Minibinder designs against a Dermacoccaceae polyketide cyclase

The starting design was a helical minibinder of 90 residues: SLSEDIEELEDKAEVAEAMVKAMRRLFREHKDDFSPEEREEFEEFVEEFEELNVAAEEALKGGDKEEVRYYLRKLERFMERFFKFELELL

Its target was a polyketide cyclase from Dermacoccaceae: MTDATFQFASVSHLDAAPDRVFDALREPEHWDRWWPQIRHIQPYDDESGLVVIRSLLPVTLRVVVTRQVVDPDGGVLRAGLTGDLTGWSQFVVRREGRGTHLDYTQECAVTKRRLGRAAQALRPVLLVNHAAMMRAGMRGLQSYASSSGTT

The predicted pose of the binder on its target:
Amino acid sequence: MTDATFQFASVSHLDAAPDRVFDALREPEHWDRWWPQIRHIQPYDDESGLVVIRSLLPVTLRVVVTRQVVDPDGGVLRAGLTGDLTGWSQFVVRREGRGTHLDYTQECAVTKRRLGRAAQALRPVLLVNHAAMMRAGMRGLQSYASSSGTT
Amino acid sequence: SLSEDIEELEDKAEVAEAMVKAMRRLFREHKDDFSPEEREEFEEFVEEFEELNVAAEEALKGGDKEEVRYYLRKLERFMERFFKFELELL
């Protein structure tokens, strides 16, 4: 049975410098420091790791994130997703004045056992939930990338 | 921070409202797939949410950190029960 595919896209405008934003995003082992819904990160190797996500919905997603593209000159970071989600995600980081224009795109299916059919029925809920996760994440990213490395 | 808690409470309430709307659509589009008992249980969840949402909106207006956190926890516990109920129907 083919699960429904979800496409997400958003644009964020961050007050942080683009190189700081790119560096924060390229280090997924630190995402749980600034992304509230990321509960835990377990690195597997230089290219992949487990990201444990608990969004506003009371379900925990365990997603293996695998590096696909790291392009500092183009500002592109792309990762493959497997586990409870199957697909890919991508950030494109661009300069906007002294700040950052950040494009986020994601295409995935919900592949956690017993949730695929529910995900189809609850598509609007998942869209609202994803938007909330991104809003909180981008706020955290801006704060994290704006600090001068002091913590 | 208070501003982060306010945003989280607002976002969580928005997700809960989306759950209500999605389930009403399913009941309407699939009338014969749900029992009267299941519909009644859903409406009980909706009544509970409506009361909680009014109280949460008042807490948001007041801006008191402890009150906002109180309703964050209440809404979280409500969502655990409501989402489980919806998954069991689907």
């Amino acid at each position: 049975m083919t699960d429904a595919t979800f496409q997400f896209a958003s644009v964020s405008h961050l007050d942080a410098a683009p190189d700081r934003v790119f560096d924060a995003l390229r280090e997924p082992e630190h995402w749980d420091r600034w992304w509230p819904q990321i509960r835990h990160i377990q690195p597997y190797d230089d290219e992949s790791g487990l990201v444990v996500i608990r969004s506003l919905l009371p379900v925990t997603l365990r997603v293996v994130v695998t590096r696909q593209v790291v392009d500092p000159d183009g500002g592109v970071l792309r990762a493959g997703l497997t586990g409870d989600l199957t697909g890919w995600s991508q950030f494109v980081v661009r300069r906007e004045g002294r700040g950052t224009h950040l494009d986020y795109t994601q295409e995935c299916a919900v592949t956690k056992r017993r949730l695929g059919r529910a995900a189809q029925a609850l598509r609007p809920v998942l869209l609202v939930n994803h938007a909330a996760m991104m809003r909180a994440g981008m706020r955290g990213l801006q704060s994290y990338a704006s600090s001068s490395g002091t913590t | 921070s208070l501003s982060e808690d306010i945003e989280e409470l607002e976002d969580k309430a928005e997700v809960a409202e989306a759950m209500v709307k999605a389930m009403r659509r399913l009941f309407r589009e699939h009338k014969d797939d749900f029992s009267p008992e299941e519909r009644e249980e859903f409406e009980e969840f909706v009544e509970e949410f409506e009361e909680l949402n009014v109280a949460a909106e008042e807490a948001l207006k007041g801006g008191d950190k402890e009150e906002v956190r109180y309703y964050l926890r209440k809404l979280e516990r409500f969502m655990e029960r409501f989402f489980k109920f919806e998954l069991e129907l689907l």

Binder helix 1 lay along a helical stretch of the target from Ala121 to Arg139, with binder Val15 also reaching the target loop at Leu56 and Leu57. Helix 3 met that same loop, and the binder's terminal Leu90 rested against target Ala118, Ala121 and Leu122. All structures and binding effects here are computed estimates, still to be confirmed by experiment. Each design was made from, and compared with, the best so far, called the reference.

Design 1. L26P, F83T and L87I were combined. Binder Leu26, in helix 1, had touched target Ala121. In helix 3, Phe83 had covered target Leu57, Pro58 and Val59, and Leu87 had met target Leu115. Given these swaps, the binder was expected to bind far worse, and the start remained the reference. Pro26 had no stable contact, Thr83 kept only Pro58, and Ile87 still met Leu115. Proline may have distorted helix 1, although its effect was not isolated.

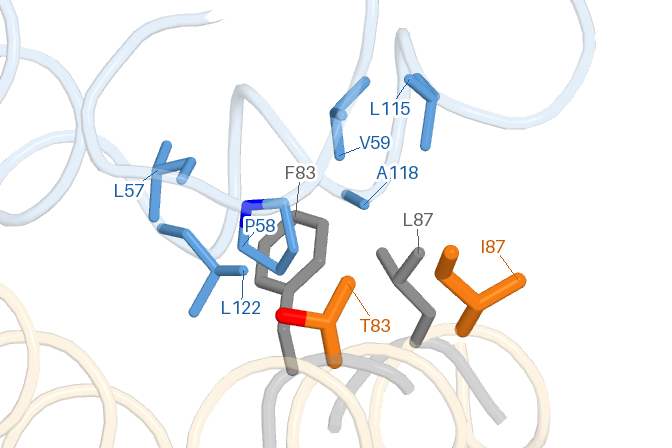
F83T and L87I near target Leu57, Pro58, Val59 and Leu115, with old side chains gray, new ones orange and target residues blue. Here and below, any dashes link polar atoms that lie close in one sampled model; the text goes by what most predictions agree on, which may be fewer bonds.

Design 2. F83L alone replaced the ring lying over target Leu57, Pro58 and Val59. In this variant, predicted recognition of the target was better, and it became the reference. Leu83 kept only Leu57, but binder Glu8 and Met19 reached target Leu56 and Leu57, respectively, and binder Glu76 formed a salt bridge with target Arg54. A smaller hydrophobic side chain may have let both helices settle against the loop.

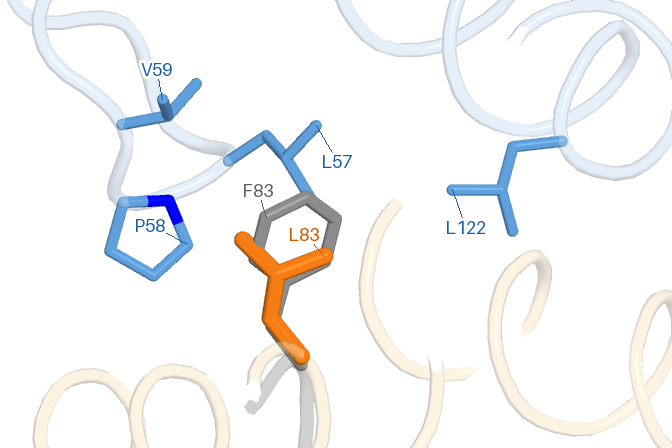
F83L beside target Leu57, Pro58 and Val59.

Design 3. L87Y put a phenol in helix 3, where leucine had touched target Leu115. The binder with this swap was predicted to underperform the reference by a wide margin and was dropped. Tyr87 lay against target Arg114 and hydrogen-bonded to it, but binder Leu83 lost target Leu57, and binder Leu90 lost target Leu122. Accommodating the polar hydroxyl may have cost nearby hydrophobic packing.

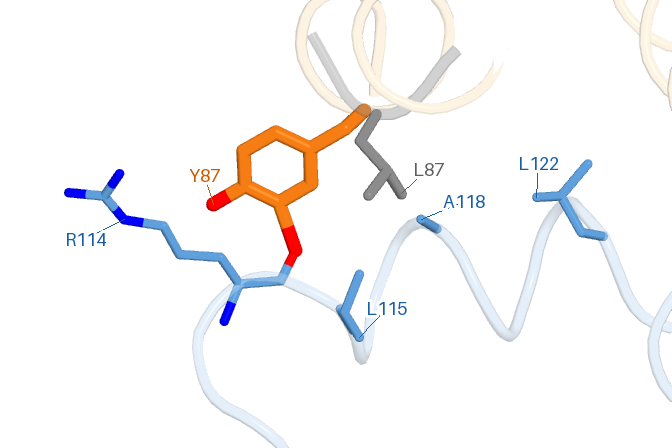
L87Y with target Arg114, Leu115, Ala118 and Leu122.

Design 4. E7Y, D11L and L26R all fell in helix 1. Glu7 had paired with target Arg139, Asp11 had paired with target Arg135 and touched Ala132, and Leu26 by now lacked a stable contact. Once these swaps were made, the binder was modelled to bind more tightly, and it became the reference. Tyr7 lay on target Ala136 and Arg139, Leu11 spanned target Leu56 and Ala132, and Arg26 only grazed target Ala121. Covering nonpolar surface plausibly outweighed the lost salt bridges, though no single swap could be credited.

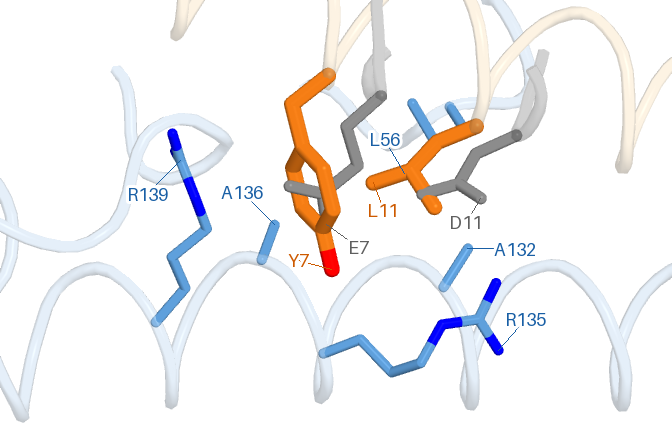
D11L and E7Y with target Leu56, Ala132, Arg135, Ala136 and Arg139.

Design 5. D33Q removed a charge from a binder loop residue with no lasting target contact. Given this swap, the binder was expected to bind about the same, so the reference stood. Gln33 also stayed off the interface, which probably explained the indifference.

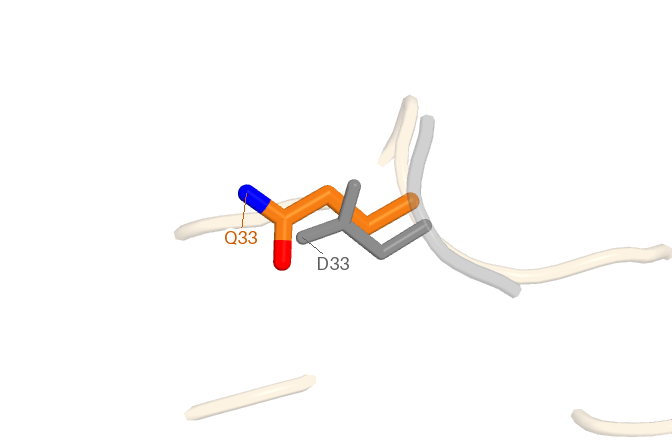
D33Q, with no target residue close enough to draw.

Design 6. E51G removed a helix 2 side chain that had not engaged the target. In this variant, computed recognition was intact but no better, and the swap was not kept. Gly51 found no partner either. Glycine tends to weaken helices, but no cost was apparent at this distance from the target.

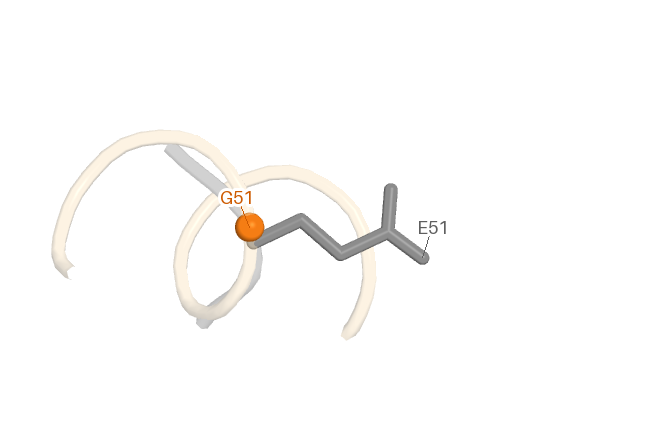
E51G, with no target residue near enough to show.

Design 7. E76D shortened the helix 3 acid that had paired with target Arg54. The binder with this swap roughly matched the reference in predicted binding and did not replace it. Asp76 only brushed target Arg54 and Pro58, suggesting that this salt bridge was dispensable, perhaps because binder Glu80 also paired with that arginine.

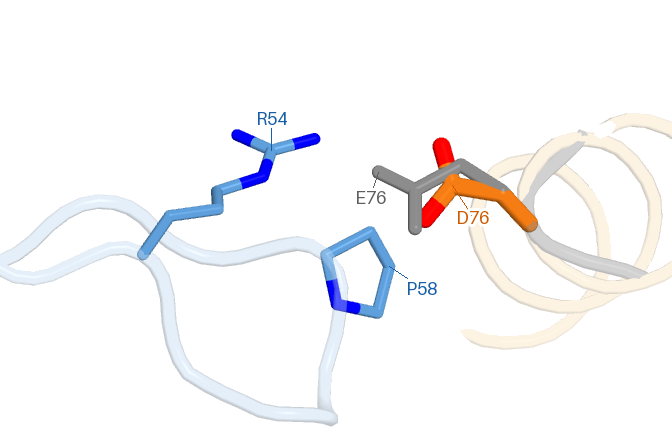
E76D beside target Arg54 and Pro58.

Design 8. R26Q placed a neutral amide in helix 1, where arginine had grazed target Ala121. Once it was made, the binder was modelled to bind much as before, and Arg26 stayed. Gln26 settled against Ala121, and binder Leu87 regained target Leu115. Neither those contacts nor the charge at position 26 seemed to matter much.

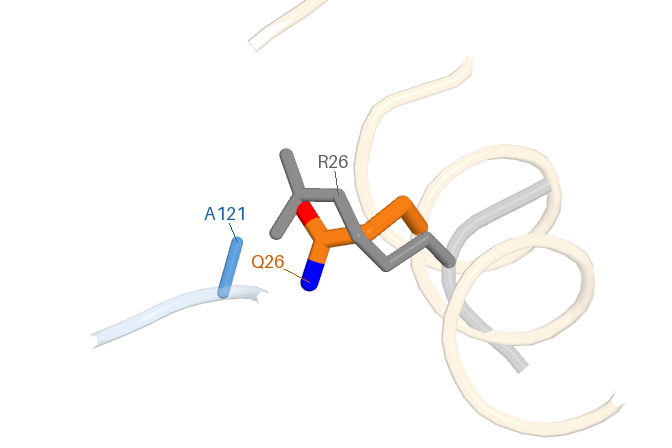
R26Q next to target Ala121.

Design 9. A22S in helix 1 joined E86I and L87F in helix 3. The old contacts had all been faint: Ala22 with target Val125, Glu86 with target Leu122, and Leu87 with target Arg114, Ala118 and Leu122. Given these swaps, the binder was expected to bind about equally, and none was kept. Ser22 skimmed the target, Ile86 packed against Leu122, and Phe87 covered target Arg114, Leu115 and Ala118. Binder Leu90 lost target Leu122, however, so new packing may simply have replaced old.

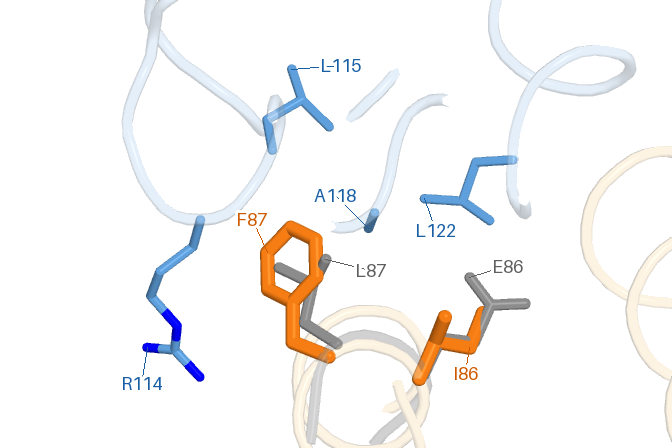
L87F and E86I with target Arg114, Leu115, Ala118 and Leu122.

Design 10. E80G removed a helix 3 acid that had paired with target Arg54 and leaned on Pro58. In this variant, predicted recognition was essentially unchanged, and the reference stood. Gly80 hardly reached the proline. As in design 7, one acid facing Arg54 appeared expendable while the other remained.

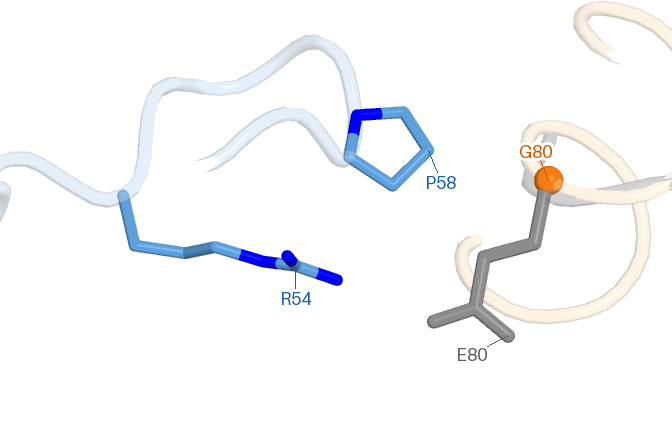
E80G beside target Arg54 and Pro58.

Design 11. V15A in helix 1 came with E76S and E80R in helix 3. Val15 had nestled among target Leu56, Leu57 and Asn129, and both glutamates had paired with target Arg54. The binder with these swaps fell far below the reference in predicted binding and was discarded. Ala15 merely brushed target Val125 and Val128, Ser76 had no stable contact, and Arg80 kept only target Pro58. Lost central packing, loss of both acids or a positive charge near Arg54 could each have contributed.

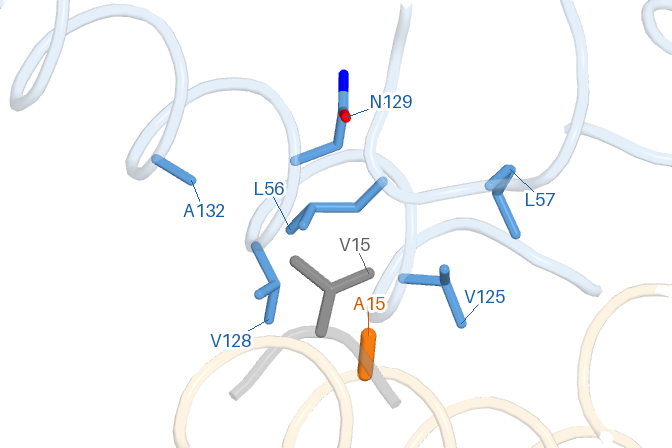
V15A among target Leu56, Leu57, Val125, Val128 and Asn129.

Design 12. E4D shortened an acid early in helix 1 that had only just reached target Arg139. Once it was made, the binder was computed to bind as before, and the swap was left behind. Asp4 formed a salt bridge with Arg139, but such a pair at the rim probably gained little over contact with water.

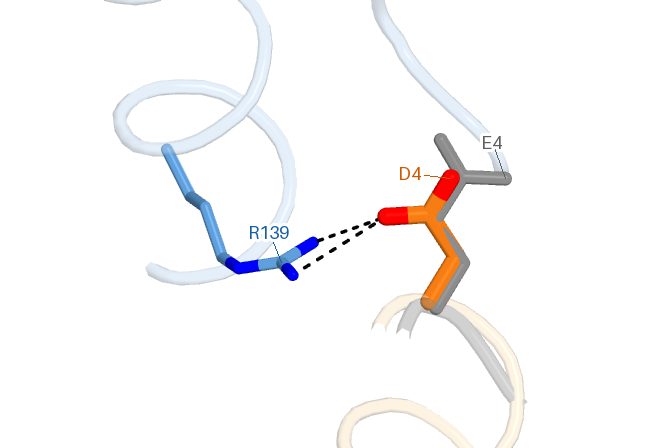
E4D next to target Arg139.

Design 13. K12I and A18R in helix 1 accompanied E76N in helix 3. Lys12 had skimmed target Ser55 and Leu56, Ala18 had sat against target Val128, and Glu76 had paired with target Arg54. Given these swaps, the binder was expected to bind far worse, and the reference stood. No reliable binding arrangement emerged, so contacts could not explain the result. One possibility was that a long, charged arginine did not fit where alanine had met valine.

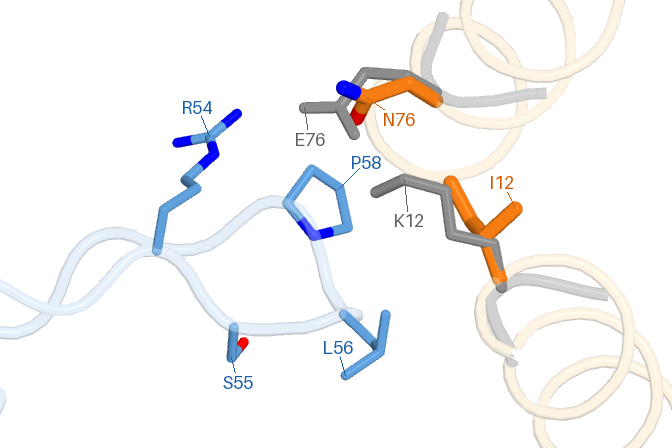
E76N and K12I laid onto the reference's pose, near target Arg54, Ser55, Leu56 and Pro58.

Design 14. A22S, G62A and F82V changed one residue in each helix. Ala22 had lightly touched target Val125, while Gly62 and Phe82 had no regular target partner. In this variant, modelled recognition was about the same, and nothing was carried forward. Ser22 grazed target Ala121, Pro124 and Val125, and Ala62 and Val82 stayed off the interface, so the swaps probably changed little that the target encountered.

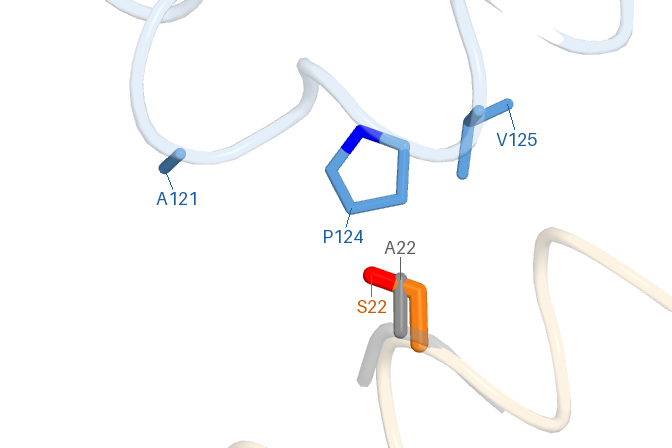
A22S near target Ala121, Pro124 and Val125.

Design 15. E43K in helix 2 was combined with R77G and E88D in helix 3. Glu43 and Arg77 had made no lasting target contact, and Glu88 had brushed target Arg114. The binder with these swaps was predicted to roughly match the reference, which was retained. Lys43 and Gly77 stayed clear, Asp88 formed a salt bridge with Arg114, and binder Leu87 gained a backbone hydrogen bond to that arginine. Again, peripheral polar contacts seemed to add little.

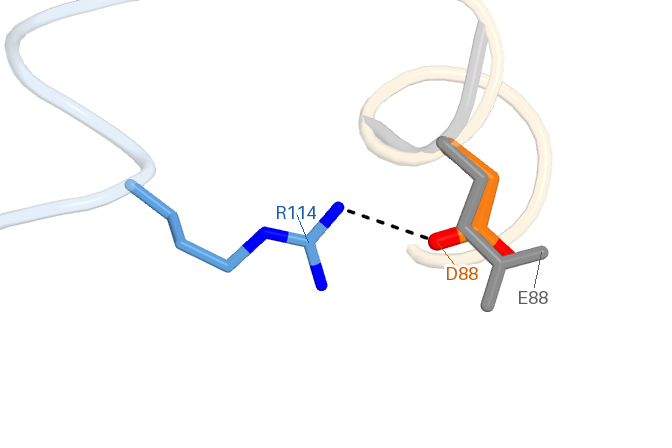
E88D next to target Arg114.

The best overall was design 4, carrying E7Y, D11L, L26R and F83L and predicted to bind better than the start: SLSEDIYELELKAEVAEAMVKAMRRRFREHKDDFSPEEREEFEEFVEEFEELNVAAEEALKGGDKEEVRYYLRKLERFMERFLKFELELL

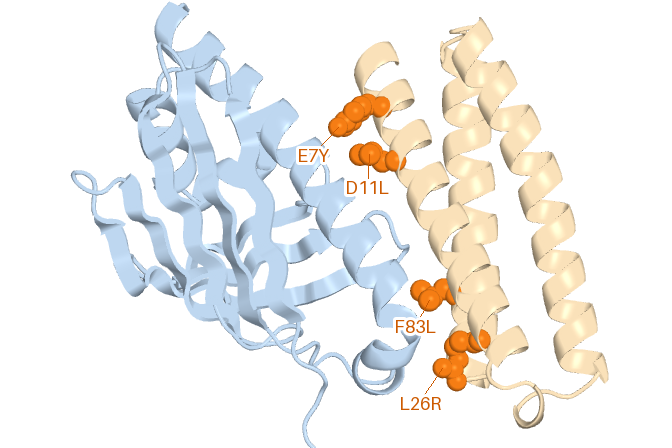
The final complex, with the target pale blue, the binder pale orange and side chains that differ from the start as orange spheres.

The predictions favored a hydrophobic face on binder helix 1 spanning the target's loop and helical surface. In the confidently modelled final interface, binder Leu11, Val15 and Met19 together covered target Leu56, Leu57, Val125, Asn129 and Ala132. Aromatic Tyr7 lay on target Ala136 and Arg139, small Ala18 fitted against target Val128, and Glu14 paired with target Arg135. Further along the binder, Met79 met target Pro58, Glu76 and Glu80 faced target Arg54, and Leu90 covered target Ala118, Ala121 and Leu122. Either of those two acids could be changed alone, and leucine was preferred to phenylalanine at binder position 83.

The predictions disfavored tyrosine at binder position 87, although phenylalanine was tolerated there alongside other swaps. Less certainly, because the swaps came in groups, they argued against proline in helix 1, shrinking Val15, a bulky charged residue at position 18, and removing both acids opposite target Arg54. Extra salt bridges at the rim brought no predicted benefit.